Nanobody mutations against an MmcQ/YjbR family protein

The surface this nanobody covers is a patch of helices and loops on an MmcQ/YjbR family DNA-binding protein from Actinomycetospora. One side mixes hydrophobic and acidic residues and meets the binder's CDR1 loop. The other runs toward the target's C-terminal tail and meets CDR3. All structures and binding outcomes here are computed, and none has been measured.

Target sequence: MATIEDVLSLGSSLERSYPVHVRRCLKFRVGQIVYVAFSLDETVMGFAFPKEERAALVAAQPDRFRLPRASELRFHWVEADLATLDPVEAREFVVDAWRMVVPKKLTRAYDLAHPHGPG

Starting nanobody: QVQLQESGGGLVQAGGSLRLSCTTSGLLFRINVVSWFRQAPGEEREFVGAINRDDGDTDYADSVKGRFTISRDNAKNTFYLQMNSLKTEDTAVYYCAAGRGGIVRDEEYYSYWGQGTQVTVSS

This is the structural model for those sequences.
Amino acid sequence: MATIEDVLSLGSSLERSYPVHVRRCLKFRVGQIVYVAFSLDETVMGFAFPKEERAALVAAQPDRFRLPRASELRFHWVEADLATLDPVEAREFVVDAWRMVVPKKLTRAYDLAHPHGPG
Amino acid sequence: QVQLQESGGGLVQAGGSLRLSCTTSGLLFRINVVSWFRQAPGEEREFVGAINRDDGDTDYADSVKGRFTISRDNAKNTFYLQMNSLKTEDTAVYYCAAGRGGIVRDEEYYSYWGQGTQVTVSS
Repeated sequence: MATIEDVLSLGSSLERSYPVHVRRCLKFRVGQIVYVAFSLDETVMGFAFPKEERAALVAAQPDRFRLPRASELRFHWVEADLATLDPVEAREFVVDAWRMVVPKKLTRAYDLAHPHGPG
Repeated sequence: QVQLQESGGGLVQAGGSLRLSCTTSGLLFRINVVSWFRQAPGEEREFVGAINRDDGDTDYADSVKGRFTISRDNAKNTFYLQMNSLKTEDTAVYYCAAGRGGIVRDEEYYSYWGQGTQVTVSS
């Protein structure tokens, strides 16, 4: 079962990524783009995720994932209950989300340096 | 998760042809490259070829160039290995594998693997 602590160092160390708090909620950004955001109680992780695949993900695993609220449906975004993820899985979703917001050159370099993923 | 399932293996005479299929499911956006590897008994698993899903770029081991062709059907989430002019040396268990990165021959770079399908080429 994952917690915010399982992804904090990753969100701070990925190329061009930095943490911020907005209204006390932690987010990871690249430039002005939020690619990961946490609920105030730190139990829910929202993250960049292809909107073409998120309906299937939620339908297959509705106890783990959910669609964002209606105002956010136009964005590539999905939400997960952290307690339903293992730490490796949570870190993989963070790197997946980061890949969506950086140039392919950076994702290529990351993948070559981490053949087994973020660990 | 990503799941891969091979099919199409079997027995074929030397000089014959066979088409293998690799059907993909799950988190498909994690699949940027699909590769085929093979392993004969007592041998290390070896690279056969790969295709980049988005641009269709391919790479082939020298031992199969000109005889094997990899293709994709994105509507069916399926990748194919067309094997022509088969030789007894092609006898092996064939695996499909998928990764997030670019085409790489090293199996270490592929996170998702099928169960394998046996190809036997008789003389």

Numbering runs sequentially along each chain, without an antibody scheme. Mutations are always in the binder, and target residues are identified as such. Each trial builds on, and is compared with, the best design so far.

1. Q: F29 rests against target F49, P50, E53 and D96, and its backbone hydrogen-bonds to target E53. E108 lies against target P115 and H116, hydrogen-bonding to the histidine. Should I expect F29P/E108P to leave binding intact, or change it? A: Change it, much for the worse, in the prediction. No reliable complex emerges. Proline lacks both an aromatic ring and a backbone NH, and two prolines may distort both loops.

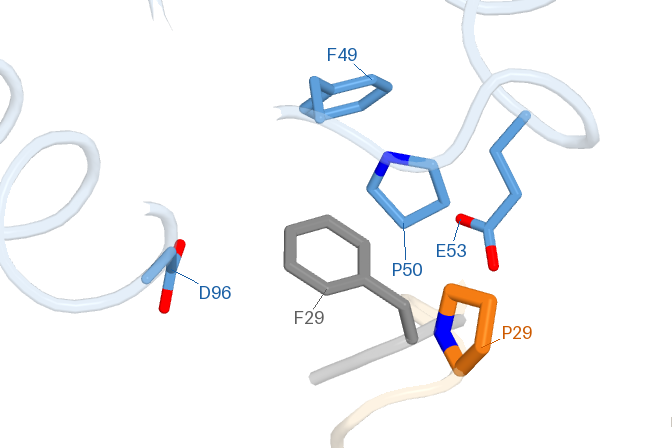
F29P is overlaid on the earlier pose beside target F49, P50, E53 and D96, with the old side chain gray, the new one orange and target residues blue. In every panel, a dashed line is a polar contact in that particular model; the description keeps to bonds found in a majority of the models.

2. Q: E108 meets target P115 and H116, while Y109 touches target L112 and P115 and hydrogen-bonds to the leucine's backbone. What is the impact of E108A/Y109F? A: Predicted binding strength decreases sharply, and the binder's placement is uncertain. Both side chains lose their hydrogen-bonding groups, which may loosen the hold on the tail.

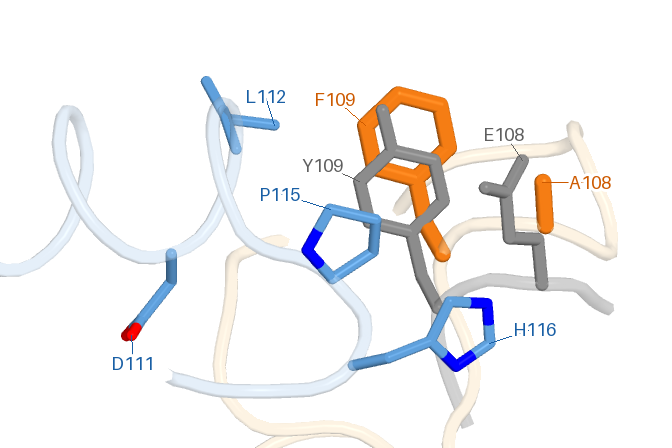
E108A/Y109F is shown with target D111, L112, P115 and H116.

3. Q: R100 forms a salt bridge with target D96 and lies against the like-charged target R99. E108 contacts the tail. Is R100F/E108M harmful or helpful? A: Very harmful to predicted binding, with no dependable docking. Phenylalanine avoids repulsion but cannot pair with an acid, and two hydrophobic replacements probably suit this polar surface poorly.

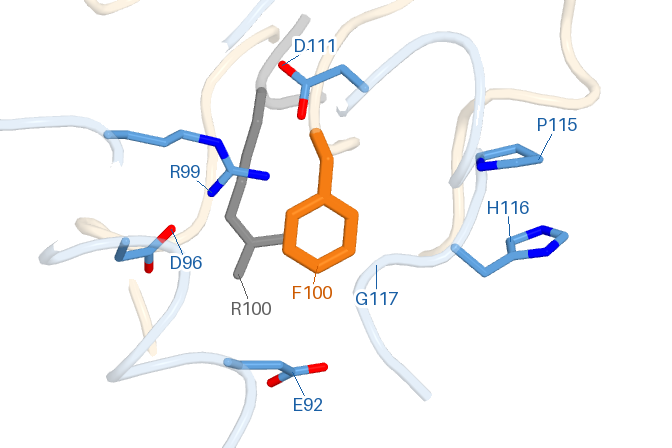
R100F is shown with target residues including D96, R99 and D111.

4. Q: L28 hydrogen-bonds through its backbone to target E53, and E108 bonds to target H116. Does L28Y/E108L favour binding or disfavour it? A: The prediction strongly disfavours it and leaves the arrangement unresolved. Every nonpolar replacement at 108 so far has fared badly, suggesting a polar site, but each came with another mutation.

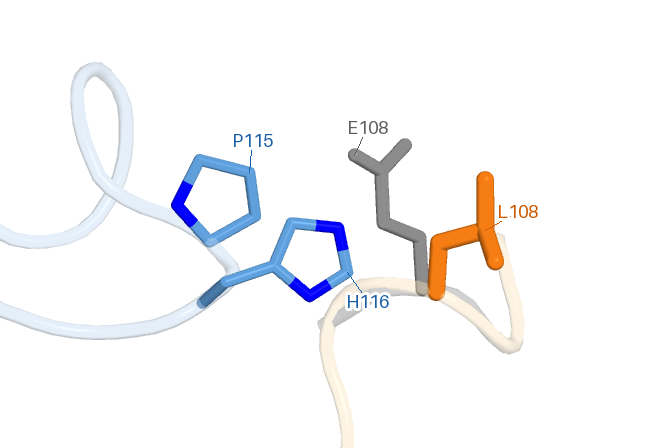
E108L is overlaid on the earlier pose beside target P115 and H116.

5. Q: Consider E108R/S111K, where E108 lies against target P115 and H116, and S111 only grazes target P115. Does it raise, lower or preserve binding? A: It raises predicted binding, and both mutations are carried forward. K111 forms a salt bridge with target E92 and leans on target H116, to which the backbone of binder R108 hydrogen-bonds. R100 switches its salt bridge from target D96 to target D111, while L28 and F29 lose their bonds to target E53. Added positive charge plausibly suits this acidic surface.

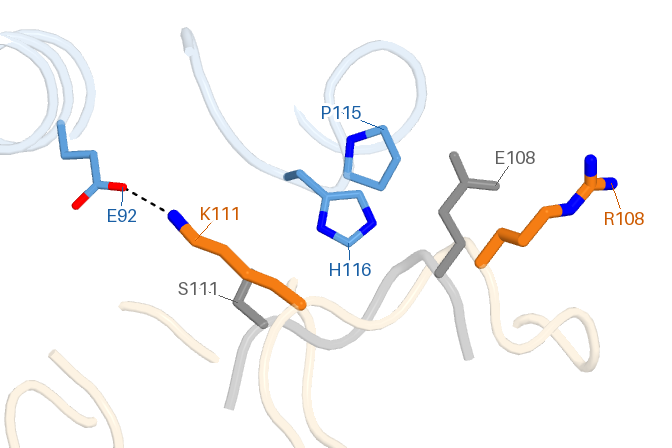
E108R/S111K is shown with target E92, P115 and H116.

6. Q: R100 now pairs with target D111, and K111 with target E92. If R100F/K111S were made, would binding suffer? A: Yes, predicted binding would suffer badly, and no convincing complex forms. Neither replacement can make a salt bridge, so CDR3 probably loses two anchors together.

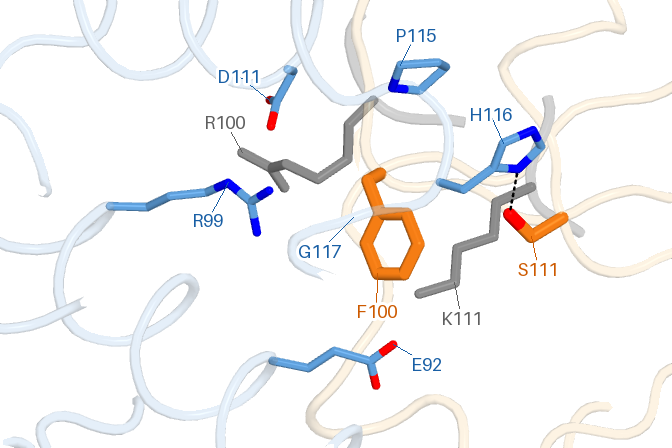
R100F/K111S is shown with target residues including E92, R99 and D111.

7. Q: R30 bridges to target E92 and D96, and R100 to target D111. Should I expect R30H/R100W to leave binding intact? A: No, it is predicted to become far worse, with no trustworthy binding position. Histidine is shorter than arginine and mostly neutral, and tryptophan is uncharged, so the target's acids likely lose their partners.

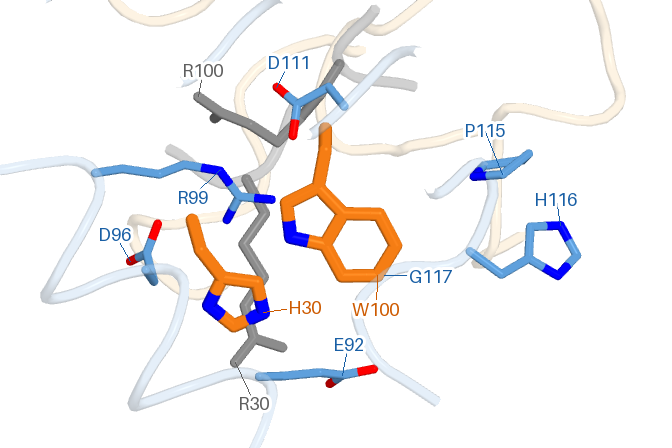
R30H/R100W is shown with target residues including E92, D96 and D111.

8. Q: Binder R108 bonds through its backbone to target H116, and K111 contacts target E92 and H116. What is the impact of R108K/K111S? A: Predicted binding strength decreases. Both new residues merely brush the tail, and the salt bridges from 111 and R100 disappear, although CDR1 regains its bonds to target E53. Since position 108 stays positive, losing the lysine at 111 is the likelier cause.

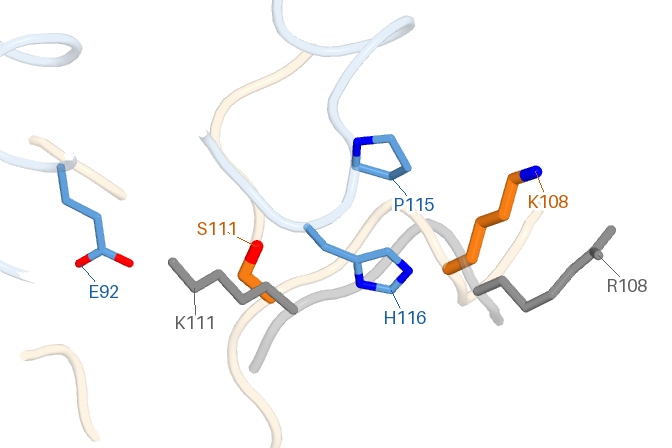
R108K/K111S is shown with target E92, P115 and H116.

9. Q: R53, in CDR2, has no lasting target contact, while K111 pairs with target E92. Is R53K/K111S harmful or helpful? A: Very harmful, by the prediction. K53 also makes no lasting contact. S111 hydrogen-bonds to the backbone of target P115, and CDR1 bonds to target E53 again, but the bridges to target E92 from 111 and to target D111 from R100 are gone. The new hydrogen bonds apparently cannot replace them.

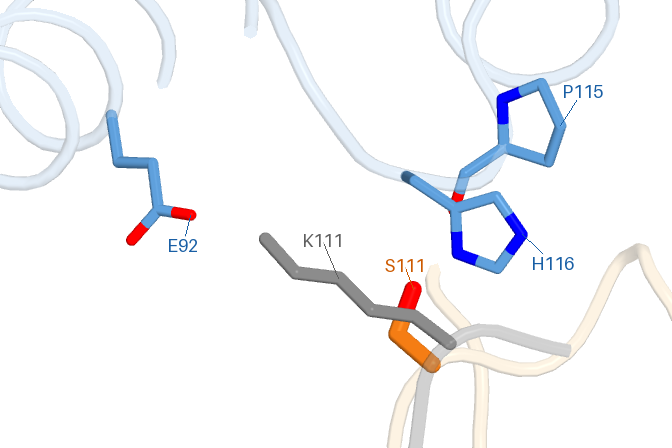
K111S is shown with target E92, P115 and H116.

10. Q: F29 covers the patch around target F49, and R100 pairs with target D111. G101 skims target D111 and L112, and Y110 skims target H116. Does F29W/R100N/G101Y/Y110L favour binding? A: It heavily disfavours predicted binding, and the docking is unreliable. Added bulk at 29 and 101 and lost charge at 100 are all plausible causes that this trial cannot separate.

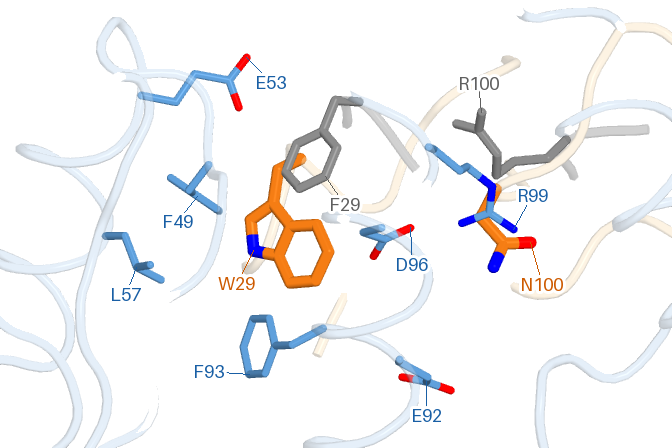
F29W/R100N is shown with target residues including F49, E53, D96 and R99.

11. Q: Consider D106I/K111S, where D106 makes no persistent target contact and K111 bridges to target E92. Does it raise, lower or preserve binding? A: It greatly lowers predicted binding. I106 gains no stable contact, S111 bonds to the backbone of target P115, and R100 again loses target D111. Every return to serine has fared worse, whatever accompanies it, which points to K111 without isolating it.

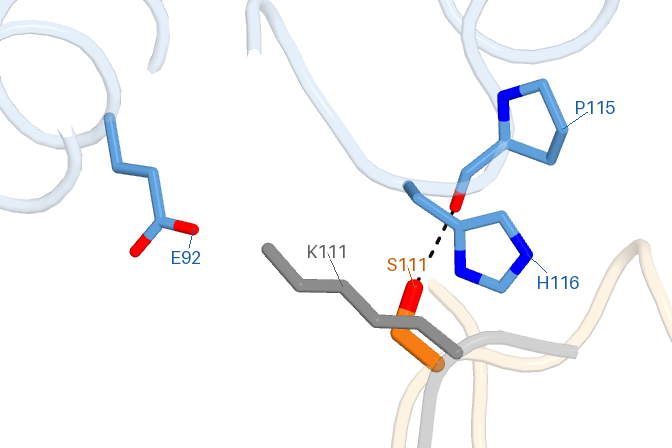
K111S is shown beside target E92, P115 and H116.

12. Q: L28 lightly touches target E53, and Y109 sits against target L112 and P115. If L28M/Y109R were made, would binding suffer? A: Yes, predicted binding would suffer. M28 remains marginal, while R109 keeps the packing and hydrogen-bonds to the backbone of target L112. K111 adds a backbone contact by hydrogen-bonding to the main chain of target H116. These contacts do not explain the decline, though a ring may suit leucine and proline better than a flexible charged chain.

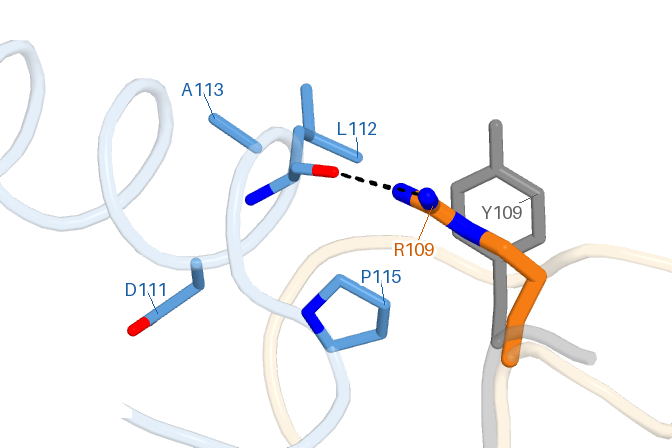
Y109R is shown with target D111, L112, A113 and P115.

13. Q: Neither V34 in CDR1 nor I103 in CDR3 contacts the target consistently. Should I expect V34A/I103V to leave binding intact, or change it? A: Change it, for the better, in the prediction, and both mutations are kept. A34 has no stable contact, and V103 just grazes target L112. L27 settles against target F49 and the CDR1 backbone bonds to target E53 return, while R100 loses target D111 and K111 its packing on target H116. Smaller side chains may let the loops reseat, but the contacts offer no clear explanation.

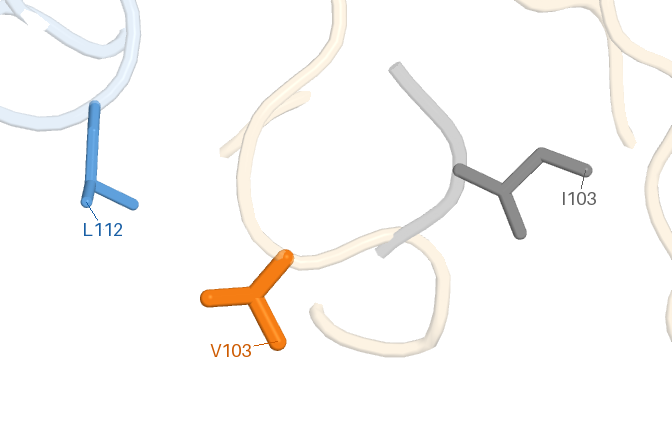
I103V is shown beside target L112, with the old binder overlaid on the new pose.

14. Q: R53 has no lasting target contact, and G102 brushes target L112. What is the impact of R53K/G102E? A: Predicted binding strength decreases. K53 gains no partner, but E102 forms a salt bridge with target R108, and R100 trades target D96 for target D111. Binder D54 loses a bridge to target K104, and Y109 loses its bond to the backbone of target L112. In this setting, the gains seem not to cover the losses.

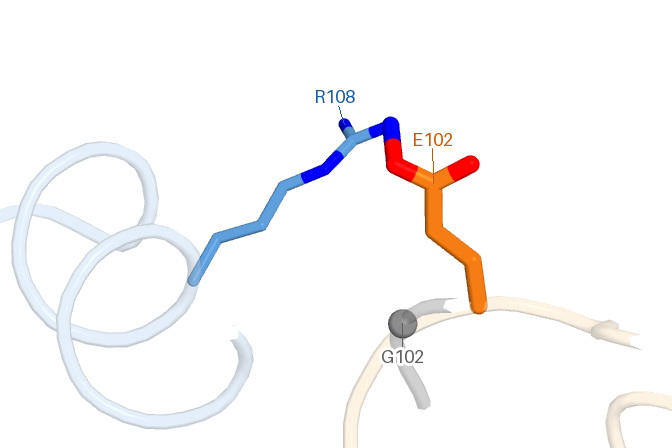
G102E is shown beside target R108, with the old binder overlaid on the new pose.

15. Q: F29 covers the target F49 patch and R30 bridges to target E92 and D96. Binder R108 skims the tail, and Y109 holds target L112 and P115. Is F29G/R30L/R108K/Y109M harmful or helpful? A: Very harmful to predicted binding, leaving no credible complex. Removing two rings and the charge at 30 probably weakens both sides of the interface.

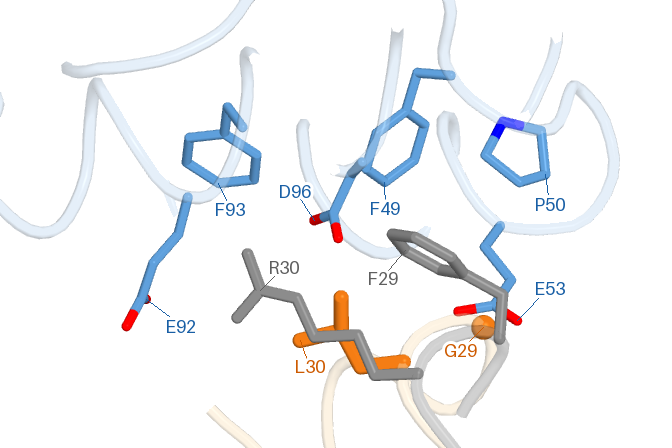
F29G/R30L is overlaid on the earlier pose beside target residues including F49, E53, E92 and D96.

16. Q: N32 and R53 have no persistent target contacts, G101 grazes target D111, and G102 grazes target L112. Does N32K/R53K/G101S/G102E favour binding or disfavour it? A: The prediction favours it, and all four are carried forward. Neither lysine makes a lasting contact, S101 brushes target L112, and E102 pairs with target R108. The other contacts shift much as in trial 14, so they do not explain the reversal. The difference lies in N32K, G101S or both, perhaps through overall charge or a less flexible CDR3.

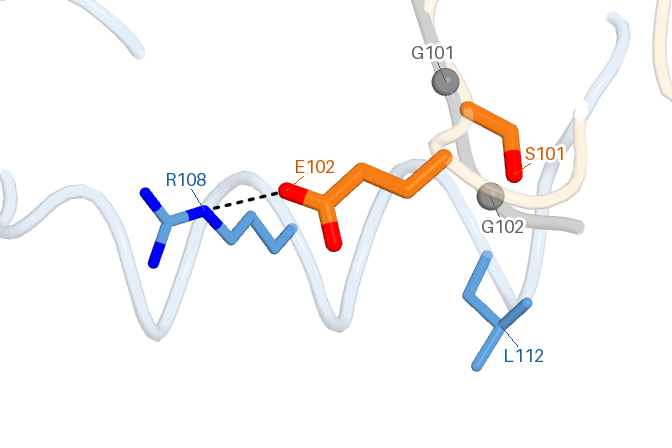
G101S/G102E is shown with target R108 and L112.

17. Q: Consider F29L/R100Y, where F29 rests on target F49, P50, E53 and D96, and R100 lies against target R99 while pairing with target D111. Does it raise, lower or preserve binding? A: It lowers predicted binding steeply, and the placement is again uncertain. Leucine offers less surface than phenylalanine and tyrosine has no positive charge, so either could be responsible.

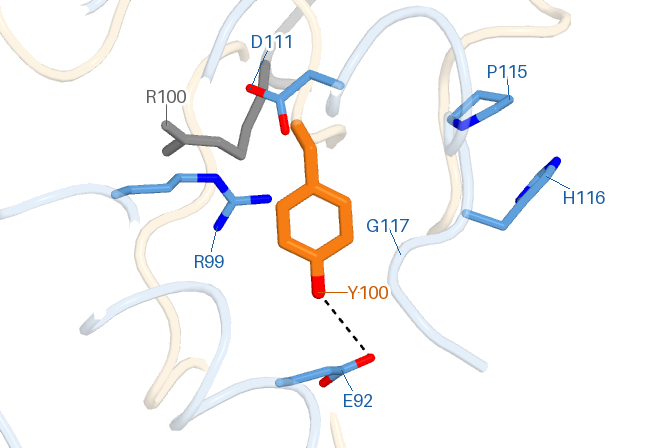
R100Y is shown with target residues including E92, R99 and D111.

The best design overall comes from trial 16 and carries N32K/V34A/R53K/G101S/G102E/I103V/E108R/S111K. Its interface is modelled with confidence, and its predicted binding is far better than that of the starting nanobody.

Final nanobody: QVQLQESGGGLVQAGGSLRLSCTTSGLLFRIKVASWFRQAPGEEREFVGAINKDDGDTDYADSVKGRFTISRDNAKNTFYLQMNSLKTEDTAVYYCAAGRSEVVRDERYYKYWGQGTQVTVSS

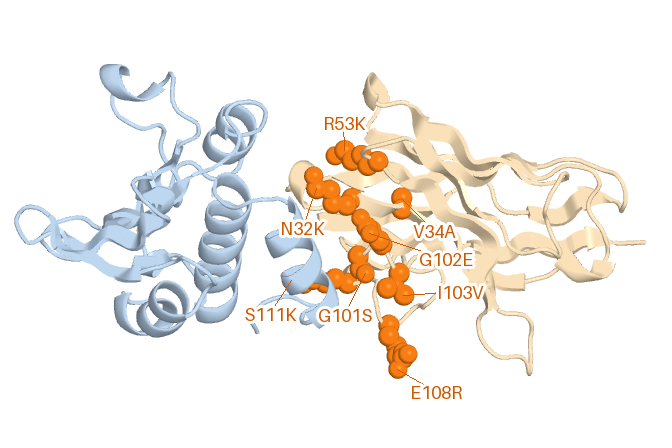
The whole final complex is shown with the target pale blue, the binder pale orange and the side chains that differ from the start as orange spheres.

Against this target, the predictions favour a binder that combines hydrophobic packing with positive charges aimed at acidic residues. In CDR1, L27 covers target F49 and F93, F29 supplies a ring against target F49 and P50, and the backbones of 28 and 29 bond to target E53. R30 pairs with target E92 and D96. In CDR3, R100 pairs with target D111, and K111 reaches target E92 and H116. Y109 lays a ring against target L112 and P115, and the backbone of binder R108 holds target H116. An acid at 102 can meet target R108, though it appears in an improved design only alongside N32K/G101S.

The predictions argue against removing the positive charge at 30, 100 or 111, replacing F29 or Y109, or making 108 nonpolar. Every trial changes several residues, so these preferences are inferred from recurring patterns. They also suggest that a new salt bridge is no guarantee of improvement, and that residues with little direct contact can matter.